# Nanobody variants against the nucleoid-associated protein FTT_0810c

A lone lysine stood out among the acidic and hydrophobic side chains of this site on the bacterial nucleoid-associated protein FTT_0810c. Every structure and change in binding described here was computed, not measured.

Target sequence: MNFDMSKLMQQAQKMQEQMKKAQQERENMEVIGESGAGLVTVTMTGKYDVKSVSIDNSLMSEDKEILEDLIAAAVNSAVKKVEENSTASSDIYKMAKDAGIDLPSGINFPFK

Starting nanobody: QWQLVESGGGLVQAGGSLRLSCTASGFAVRDNNIAWYRQTAGNEREWVAFILSSGITKYAKSVKGRFTISRDNAKNTVYLQMNSLKPEDTAVYYCATRERIPGGGLKKHWGQGTPVTVSS

A model of the two together, with the target as the first chain:
């Protein structure tokens, strides 16, 4: 086994820096969740902060249960999109490649 | 290249019926939420009904019990069956959907509309 410990430490540092940068970028990203074919939309950050809610004016005269259901569905839609954009396996592979580290071929992270 | 084309509008007497069609291309109606809206001159578009990809349907109060939304996945078409029509149902009817864009955004797609006139 032929290791250069100094290069491994340098590659690990570079990987750590890339992971931190990628996390900040994901936390600042915005996604839009929707329900009812756009009757309600929710803008959410990668930190799950809700920035805004937009409600179609025609819902204001409908039964409140419809509005409540659509708000919940739009929020859940946004959460799902944040989770889909936040894939640790994809970030790990990209960061390892950028740092010059080969991951063993037995490591299979679920990614879709 | 998502497109929606409405058809089936026309002139009908109060109490009559029409069936509107919304044919999609570029996407499958089974995988998307589709809504019908209507618009009278000088007013904002008003939601009428939707059908979710799950098959769940909801209706505006003004049309509940008179209108029925349905879909035919094989024809890639959503229908709005309009019964017991009233003069106040006179409008241009639009179908709409939202396309999920990479990066988390949504793009709204409308058809060109089909006019419905209900005479008293």
């Amino acid at each position: 086994m032929n290791f250069d410990m100094s290069k491994l430490m340098q590659q690990a540092q570079k990987m750590q820096e890339q992971m931190k940068k990628a996390q900040q970028e994901r936390e600042n990203m915005e996604v839009i969740g929707e329900s009812g074919a756009g009757l309600v939309t929710v803008t959410m950050t990668g930190k799950y902060d809700v920035k805004s809610v937009s409600i179609d004016n025609s819902l204001m005269s409908e039964d409140k249960e419809i509005l409540e259901d659509l708000i919940a569905a739009a929020v859940n839609s946004a959460v799902k999109k944040v989770e889909e954009n936040s894939t640790a396996s994809s970030d790990i592979y990209k960061m390892a490649k950028d740092a010059g580290i080969d991951l063993p071929s037995g490591i299979n992270f679920p990614f879709k | 290249q998502w497109q929606l084309v409405e058809s089936g509008g026309g002139l009908v007497q109060a109490g009559g019926s029409l069936r509107l069609s919304c044919t999609a291309s570029g996407f499958a109606v089974r995988d998307n939420n589709i809504a019908w809206y209507r618009q009278t001159a000088g007013n904002e578009r008003e939601w009428v009904a939707f059908i979710l990809s799950s098959g769940i349907t909801k209706y505006a109060k003004s049309v509940k019990g008179r209108f029925t939304i349905s879909r035919d996945n094989a024809k890639n078409t959503v229908y709005l069956q309009m019964n017991s029509l009233k003069p106040e149902d006179t409008a241009v009817y639009y179908c709409a959907t939202r396309e999920r864009i990479p990066g988390g955004g949504l793009k709204k797609h409308w058809g060109q509309g089909t006019p419905v006139t209900v005479s008293s």

Numbering runs sequentially along each chain, without an antibody scheme. At the outset, the binder's Trp47 and Phe50 rested against target Leu39 and neighbouring leucines, while CDR3 reached target Ile32, Glu34, Gly38 and that lysine, Lys81. Each candidate carried swaps in the binder and was compared with the template, the best design up to that point.

## 1. Arg98→Met

Binding was modelled for Arg98→Met, which helped greatly. In CDR3, the arginine had leaned on target Gly38 and hydrogen-bonded to its backbone. Methionine gave up that bond but lay across target Glu34, Ala37 and Gly38, suggesting that a flexible, nonpolar chain suited this loop of small residues. This became the template.

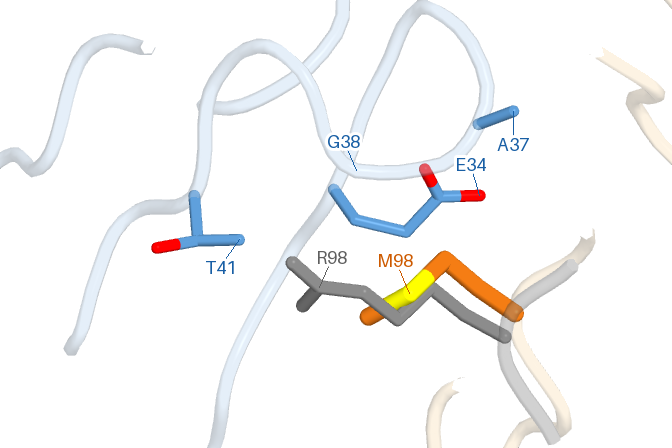
Arg98→Met beside target Glu34, Ala37 and Gly38, with the old side chain gray, the new one orange and target residues blue. The close-ups each come from a single predicted structure, whose polar contacts are dashed; only those that persist from model to model count as bonds in the text.

## 2. Met98→Trp + Gly104→Tyr + Gly105→Asp

With Met98→Trp + Gly104→Tyr + Gly105→Asp applied, predicted binding fell sharply. In the template, Met98 covered the target loop and the glycines made backbone hydrogen bonds to target Ile32 and Lys81. The variant could not be placed reliably on the target, so no individual swap could be blamed.

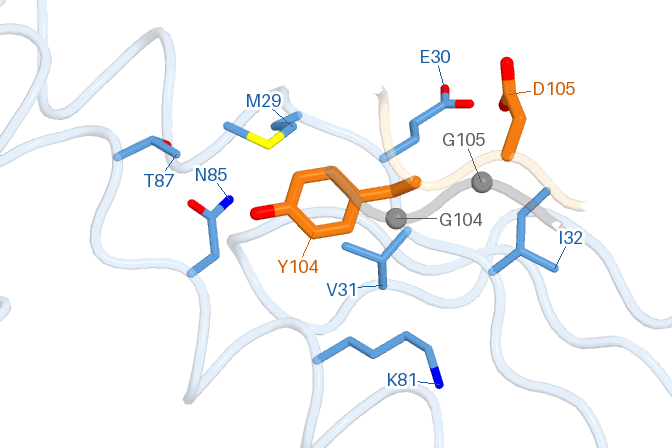
Gly104→Tyr + Gly105→Asp near target Ile32, Lys81 and Asn85.

## 3. Ala35→Gln + Met98→Tyr

Ala35→Gln + Met98→Tyr was predicted to render the binder far less potent than the template. Binder Ala35 had only grazed target Gly36 and Ala37, beside the surface covered by Met98. Again no dependable pose emerged. Larger side chains may have crowded the loop, though that remained a guess.

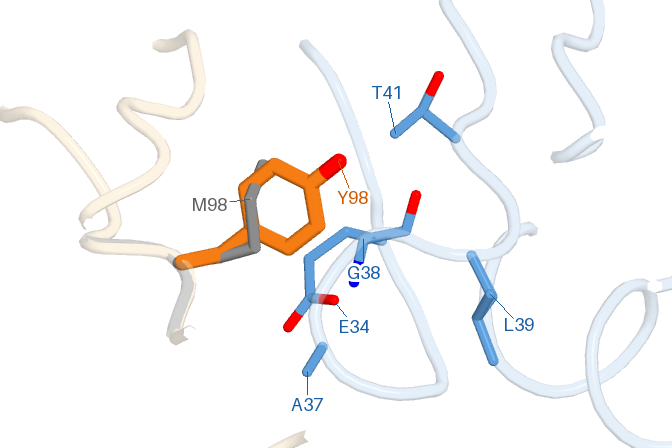
Met98→Tyr laid onto the earlier design's pose, near target Glu34, Ala37 and Gly38.

## 4. Leu52→Met + Gly104→Tyr

With Leu52→Met + Gly104→Tyr, the template was roughly matched in computed binding, and it was kept. Leu52 had skimmed target Gly36, whereas methionine reached Ser35. Tyrosine traded the glycine's backbone bonds for contact with target Met29, Glu30 and Val31 and a hydrogen bond to Asn85. Gains and losses perhaps cancelled.

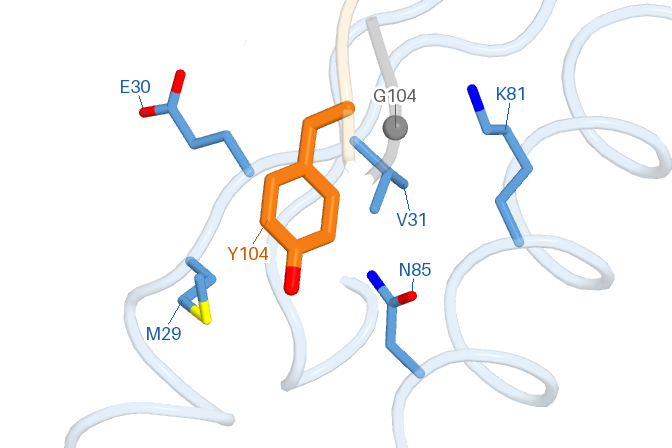
Gly104→Tyr with target Met29, Glu30, Val31 and Asn85.

## 5. Ile34→Val + Met98→Gln + Leu106→Thr

The Ile34→Val + Met98→Gln + Leu106→Thr variant was expected to bind more weakly than the template. Binder position 34 stayed marginal, and glutamine met the same target residues as methionine, though with a polar tip. Threonine kept the leucine's contact with target Ile32 but lost Glu34. Poorer nonpolar packing may have outweighed a new hydrogen bond from binder Lys108 to the target's Ala37 backbone.

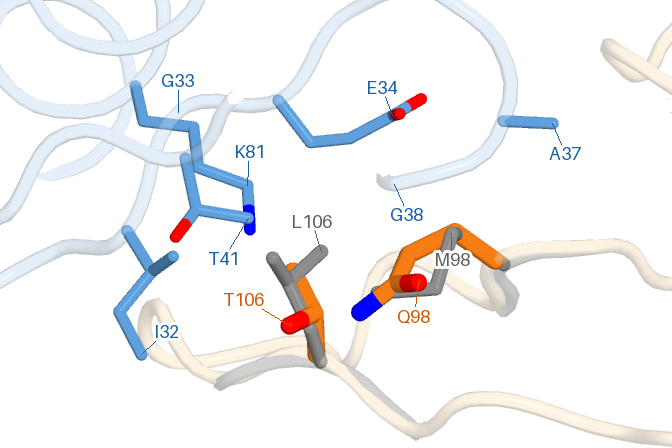
Met98→Gln + Leu106→Thr among target Ile32, Glu34, Ala37 and Gly38.

## 6. Gly103→Arg + Leu106→Asn

Binding was computed for Gly103→Arg + Leu106→Asn, which helped. Position 103 hardly met the target before or after. Leu106 had rested on target Ile32 and Glu34; asparagine stayed against Glu34 and hydrogen-bonded to the Ile32 backbone and Lys81. An amide can both donate and accept, which plausibly explained the gain, although it was not tested alone. Binder Asn33 lost its bond to target Glu34. Both swaps entered the template.

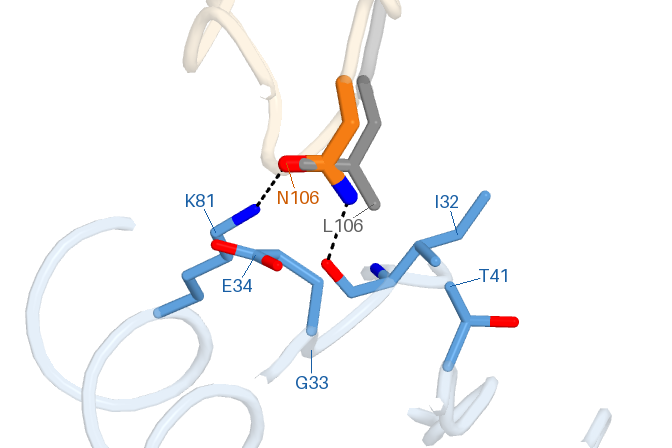
Leu106→Asn beside target Ile32, Glu34 and Lys81.

## 7. Asn33→Asp

When Asn33→Asp was applied, predicted binding stayed about flat. In CDR1, aspartate kept the asparagine's contact with target Ala37 and added a hydrogen bond to the Gly36 backbone. It also brought negative charge close to target Glu34, which may have offset the benefit. The template was unchanged.

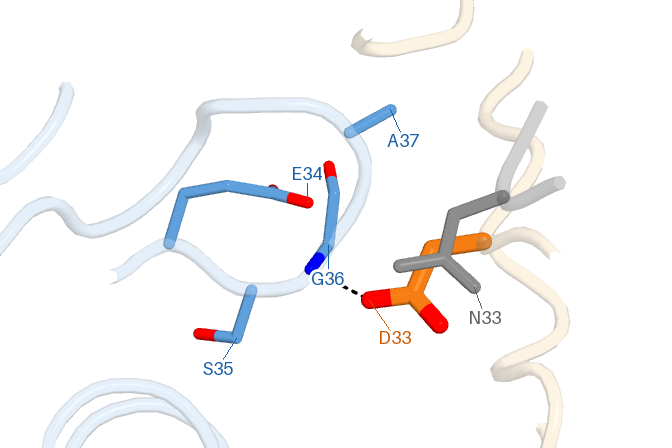
Asn33→Asp next to target Glu34, Gly36 and Ala37.

## 8. Asn33→Asp + Lys58→Arg + Arg100→Thr

Asn33→Asp + Lys58→Arg + Arg100→Thr rendered the binder more potent in the prediction, and all were carried forward. Asp33 again bonded to target Gly36. Where Lys58 had scarcely reached target Asp69, arginine formed a salt bridge with it and lay along Glu65 and Ile66. Thr100 stayed against target Lys81, giving up a salt bridge to Glu84 but removing a positive charge beside the lysine. Since Asp33 alone had been neutral, the gain probably involved position 58, position 100 or both.

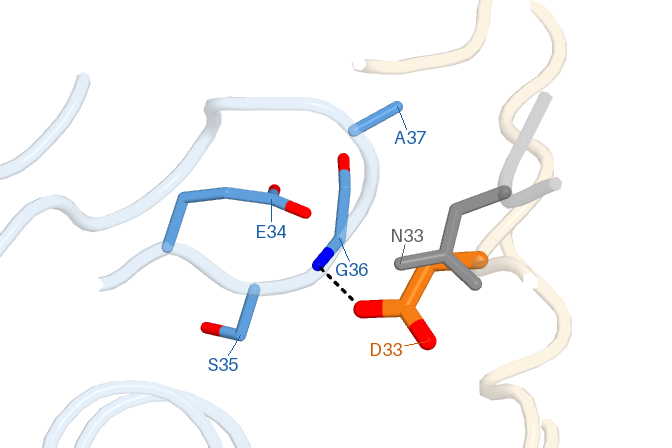
Asn33→Asp with target Glu34, Ser35, Gly36 and Ala37.

## 9. Phe50→Leu

After Phe50→Leu, the template remained the better predicted binder. The CDR2 phenylalanine had spanned target Leu39, Ile66 and Leu70. Leucine held only Leu70 of these, while picking up Gly36. The broad ring apparently covered this hydrophobic patch in a way the smaller, branched chain could not.

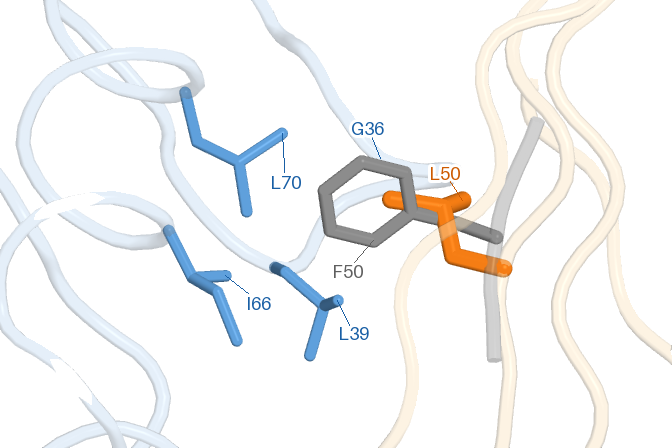
Phe50→Leu among target Gly36, Leu39, Ile66 and Leu70.

## 10. Ala96→Trp + Arg103→Gln

The Ala96→Trp + Arg103→Gln variant was expected to bind far more weakly than the template. Both positions stayed at the fringe of the interface, so their own contacts did not explain the drop. Elsewhere, binder Arg58 left target Glu65 and binder Lys108 lost its bond to target Ala37, possibly an indirect effect of the tryptophan's bulk.

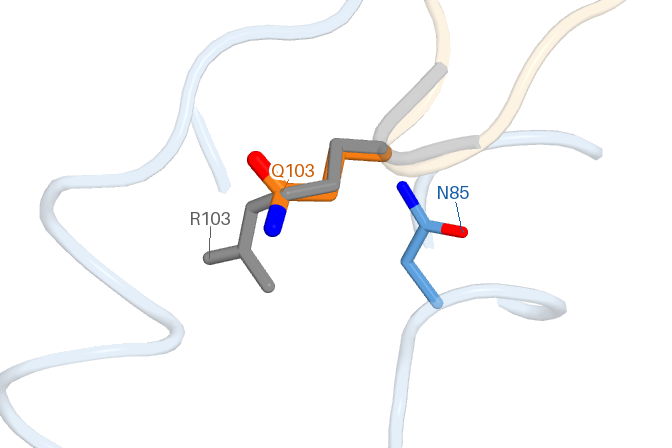
Arg103→Gln near target Asn85.

## 11. Tyr59→Glu

Binding was modelled for Tyr59→Glu, which neither helped nor hurt appreciably. Both side chains merely brushed target Glu62 and Ile66, so the added charge was probably too peripheral to matter. The swap was not kept.

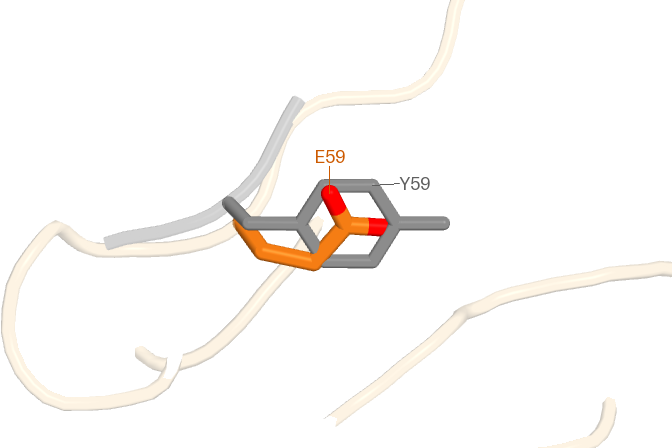
Tyr59→Glu, with no target residue close enough to draw.

## 12. Ala96→Phe + Gly104→Phe

With Ala96→Phe + Gly104→Phe in place, computed binding went down steeply. Phe96 pressed on target Ala37, which alanine had only grazed. Phe104 lost the glycine's backbone bond to target Ile32 and found no stable contact, while binder Gly105 and Lys108 lost their hydrogen bonds too. The rings may have unseated CDR3.

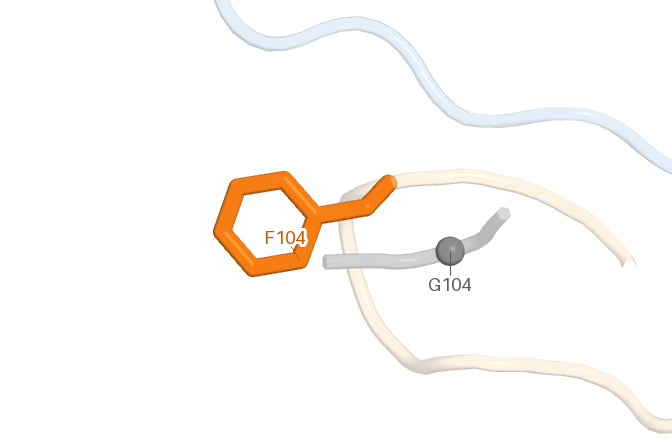
Gly104→Phe, with the old binder laid onto the new pose and no target residue near enough to draw.

## 13. Tyr59→Leu

Tyr59→Leu was predicted to leave the binder about as potent as the template, which was retained. Leucine, like tyrosine, made only glancing contact with target Glu62 and Ile66. With aromatic, acidic and aliphatic residues faring alike, this side chain seemed to contribute little.

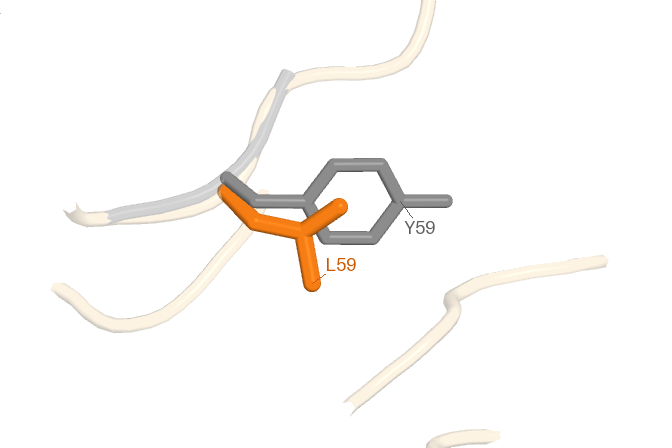
Tyr59→Leu, with no target residue within drawing range.

## 14. Arg58→Lys + Thr100→Gln

Against Arg58→Lys + Thr100→Gln, the template came out as the stronger modelled binder. Lysine kept the arginine's contacts and added a salt bridge to target Glu65, while glutamine, like threonine, rested on target Lys81. Binder Asn106 slipped off target Glu34, but otherwise the contacts offered little explanation.

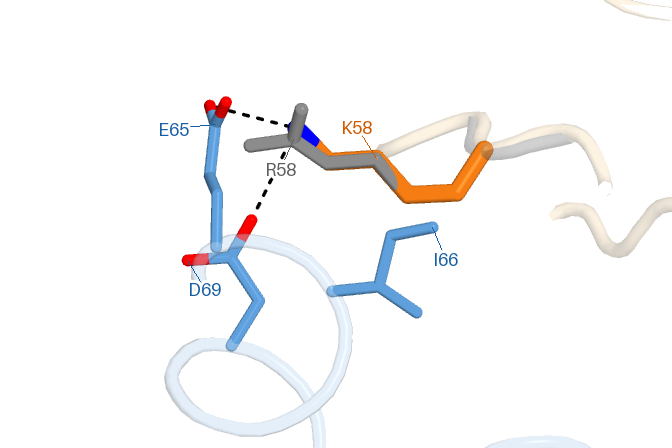
Arg58→Lys beside target Glu65, Ile66 and Asp69.

## 15. Arg103→Gly + Gly105→Ser

The Arg103→Gly + Gly105→Ser variant was expected to bind about as tightly as the template, and was not adopted. Position 103 remained peripheral. Serine lost the glycine's backbone bond to target Lys81, but binder Thr100 gained a bond to that lysine, perhaps compensating. That Arg103 seemed dispensable pointed to Asn106 as the useful swap in candidate 6.

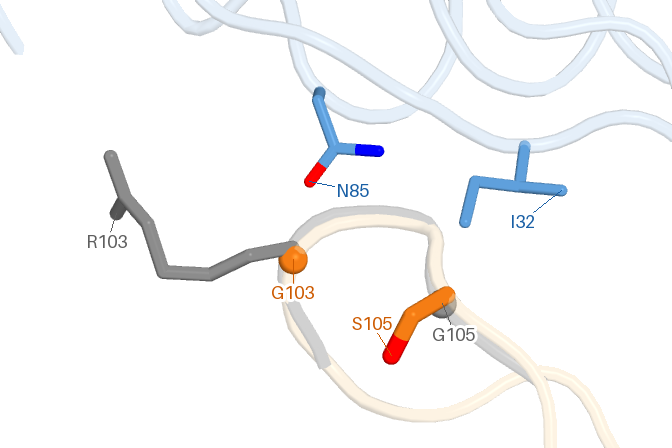
Arg103→Gly + Gly105→Ser near target Ile32 and Asn85.

## 16. Phe50→Leu + Arg58→Phe + Asn106→Asp

Binding was computed for Phe50→Leu + Arg58→Phe + Asn106→Asp, which hurt badly. Leu50 again let go of target Leu39 and Ile66, and Phe58 touched Ile66 but could not pair with Asp69. Asp106 formed a salt bridge with target Lys81, yet sat near the like-charged Glu34 and lacked the amide's donor for Ile32. The backbone bonds of binder Gly104 and Gly105 also disappeared. Any of these changes could have contributed.

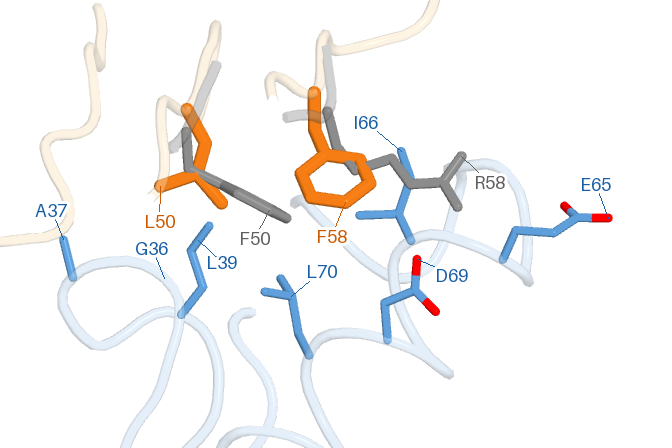
Phe50→Leu + Arg58→Phe among target Leu39, Ile66, Asp69 and Leu70.

## 17. Arg58→Lys + Ala96→Trp + Asn106→Trp

Once Arg58→Lys + Ala96→Trp + Asn106→Trp was applied, predicted binding dropped far below the template's. Lys58 retained only target Ile66, with no salt bridge. Trp96 pressed on target Ala37 and Gly38, where alanine had hardly reached, and Trp106 lay on Ile32 without the asparagine's hydrogen bonds. Binder Asp33 also lost target Gly36. Added bulk seemed a poor substitute for these polar contacts.

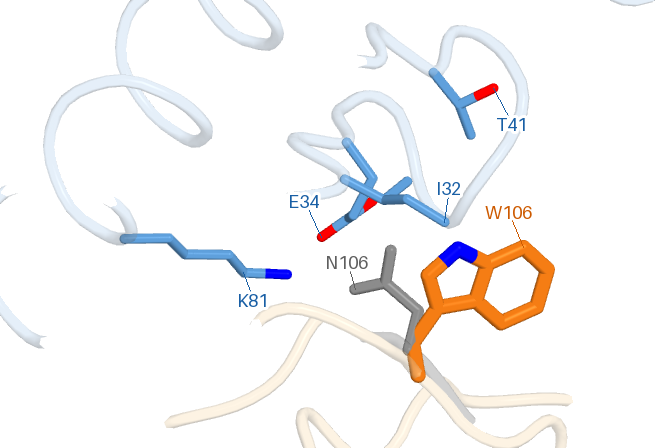
Asn106→Trp beside target Ile32, Glu34 and Lys81.

## What the target wants from a binder

Candidate 8 was the best overall, with far better predicted binding than the start and a confidently modelled interface. It carried Asn33→Asp + Lys58→Arg + Arg98→Met + Arg100→Thr + Gly103→Arg + Leu106→Asn.

Final nanobody: QWQLVESGGGLVQAGGSLRLSCTASGFAVRDNDIAWYRQTAGNEREWVAFILSSGITRYAKSVKGRFTISRDNAKNTVYLQMNSLKPEDTAVYYCATMETIPRGGNKKHWGQGTPVTVSS

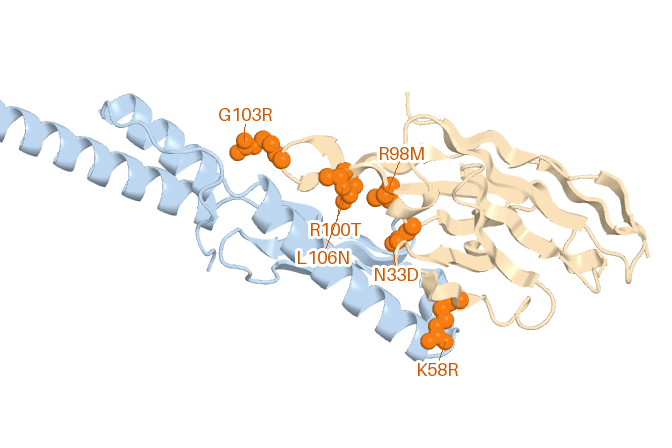
The final complex, with the target pale blue, the binder pale orange and side chains that differ from the start as orange spheres.

The predictions most clearly favored a flexible, nonpolar methionine at binder position 98, over target Ala37 and Gly38, and an aromatic ring at 50, across target Leu39, Ile66 and Leu70. On evidence from combined swaps, they also favored an amide at 106 linking target Ile32 and Lys81, arginine at 58 facing target Asp69, and a small, neutral threonine at 100. Binder Gly104 and Gly105 supplied backbone hydrogen bonds. Framework Trp47 and Lys61, never varied, engaged the target's hydrophobic patch and Asp63 respectively, while binder positions 59 and 103 appeared tolerant.

The predictions argued against leucine at 50 and, less directly, against aromatic bulk at 96 or 98 or replacing Asn106 with aspartate or tryptophan. Every candidate with one of those CDR3 changes fared far worse, though always alongside other swaps.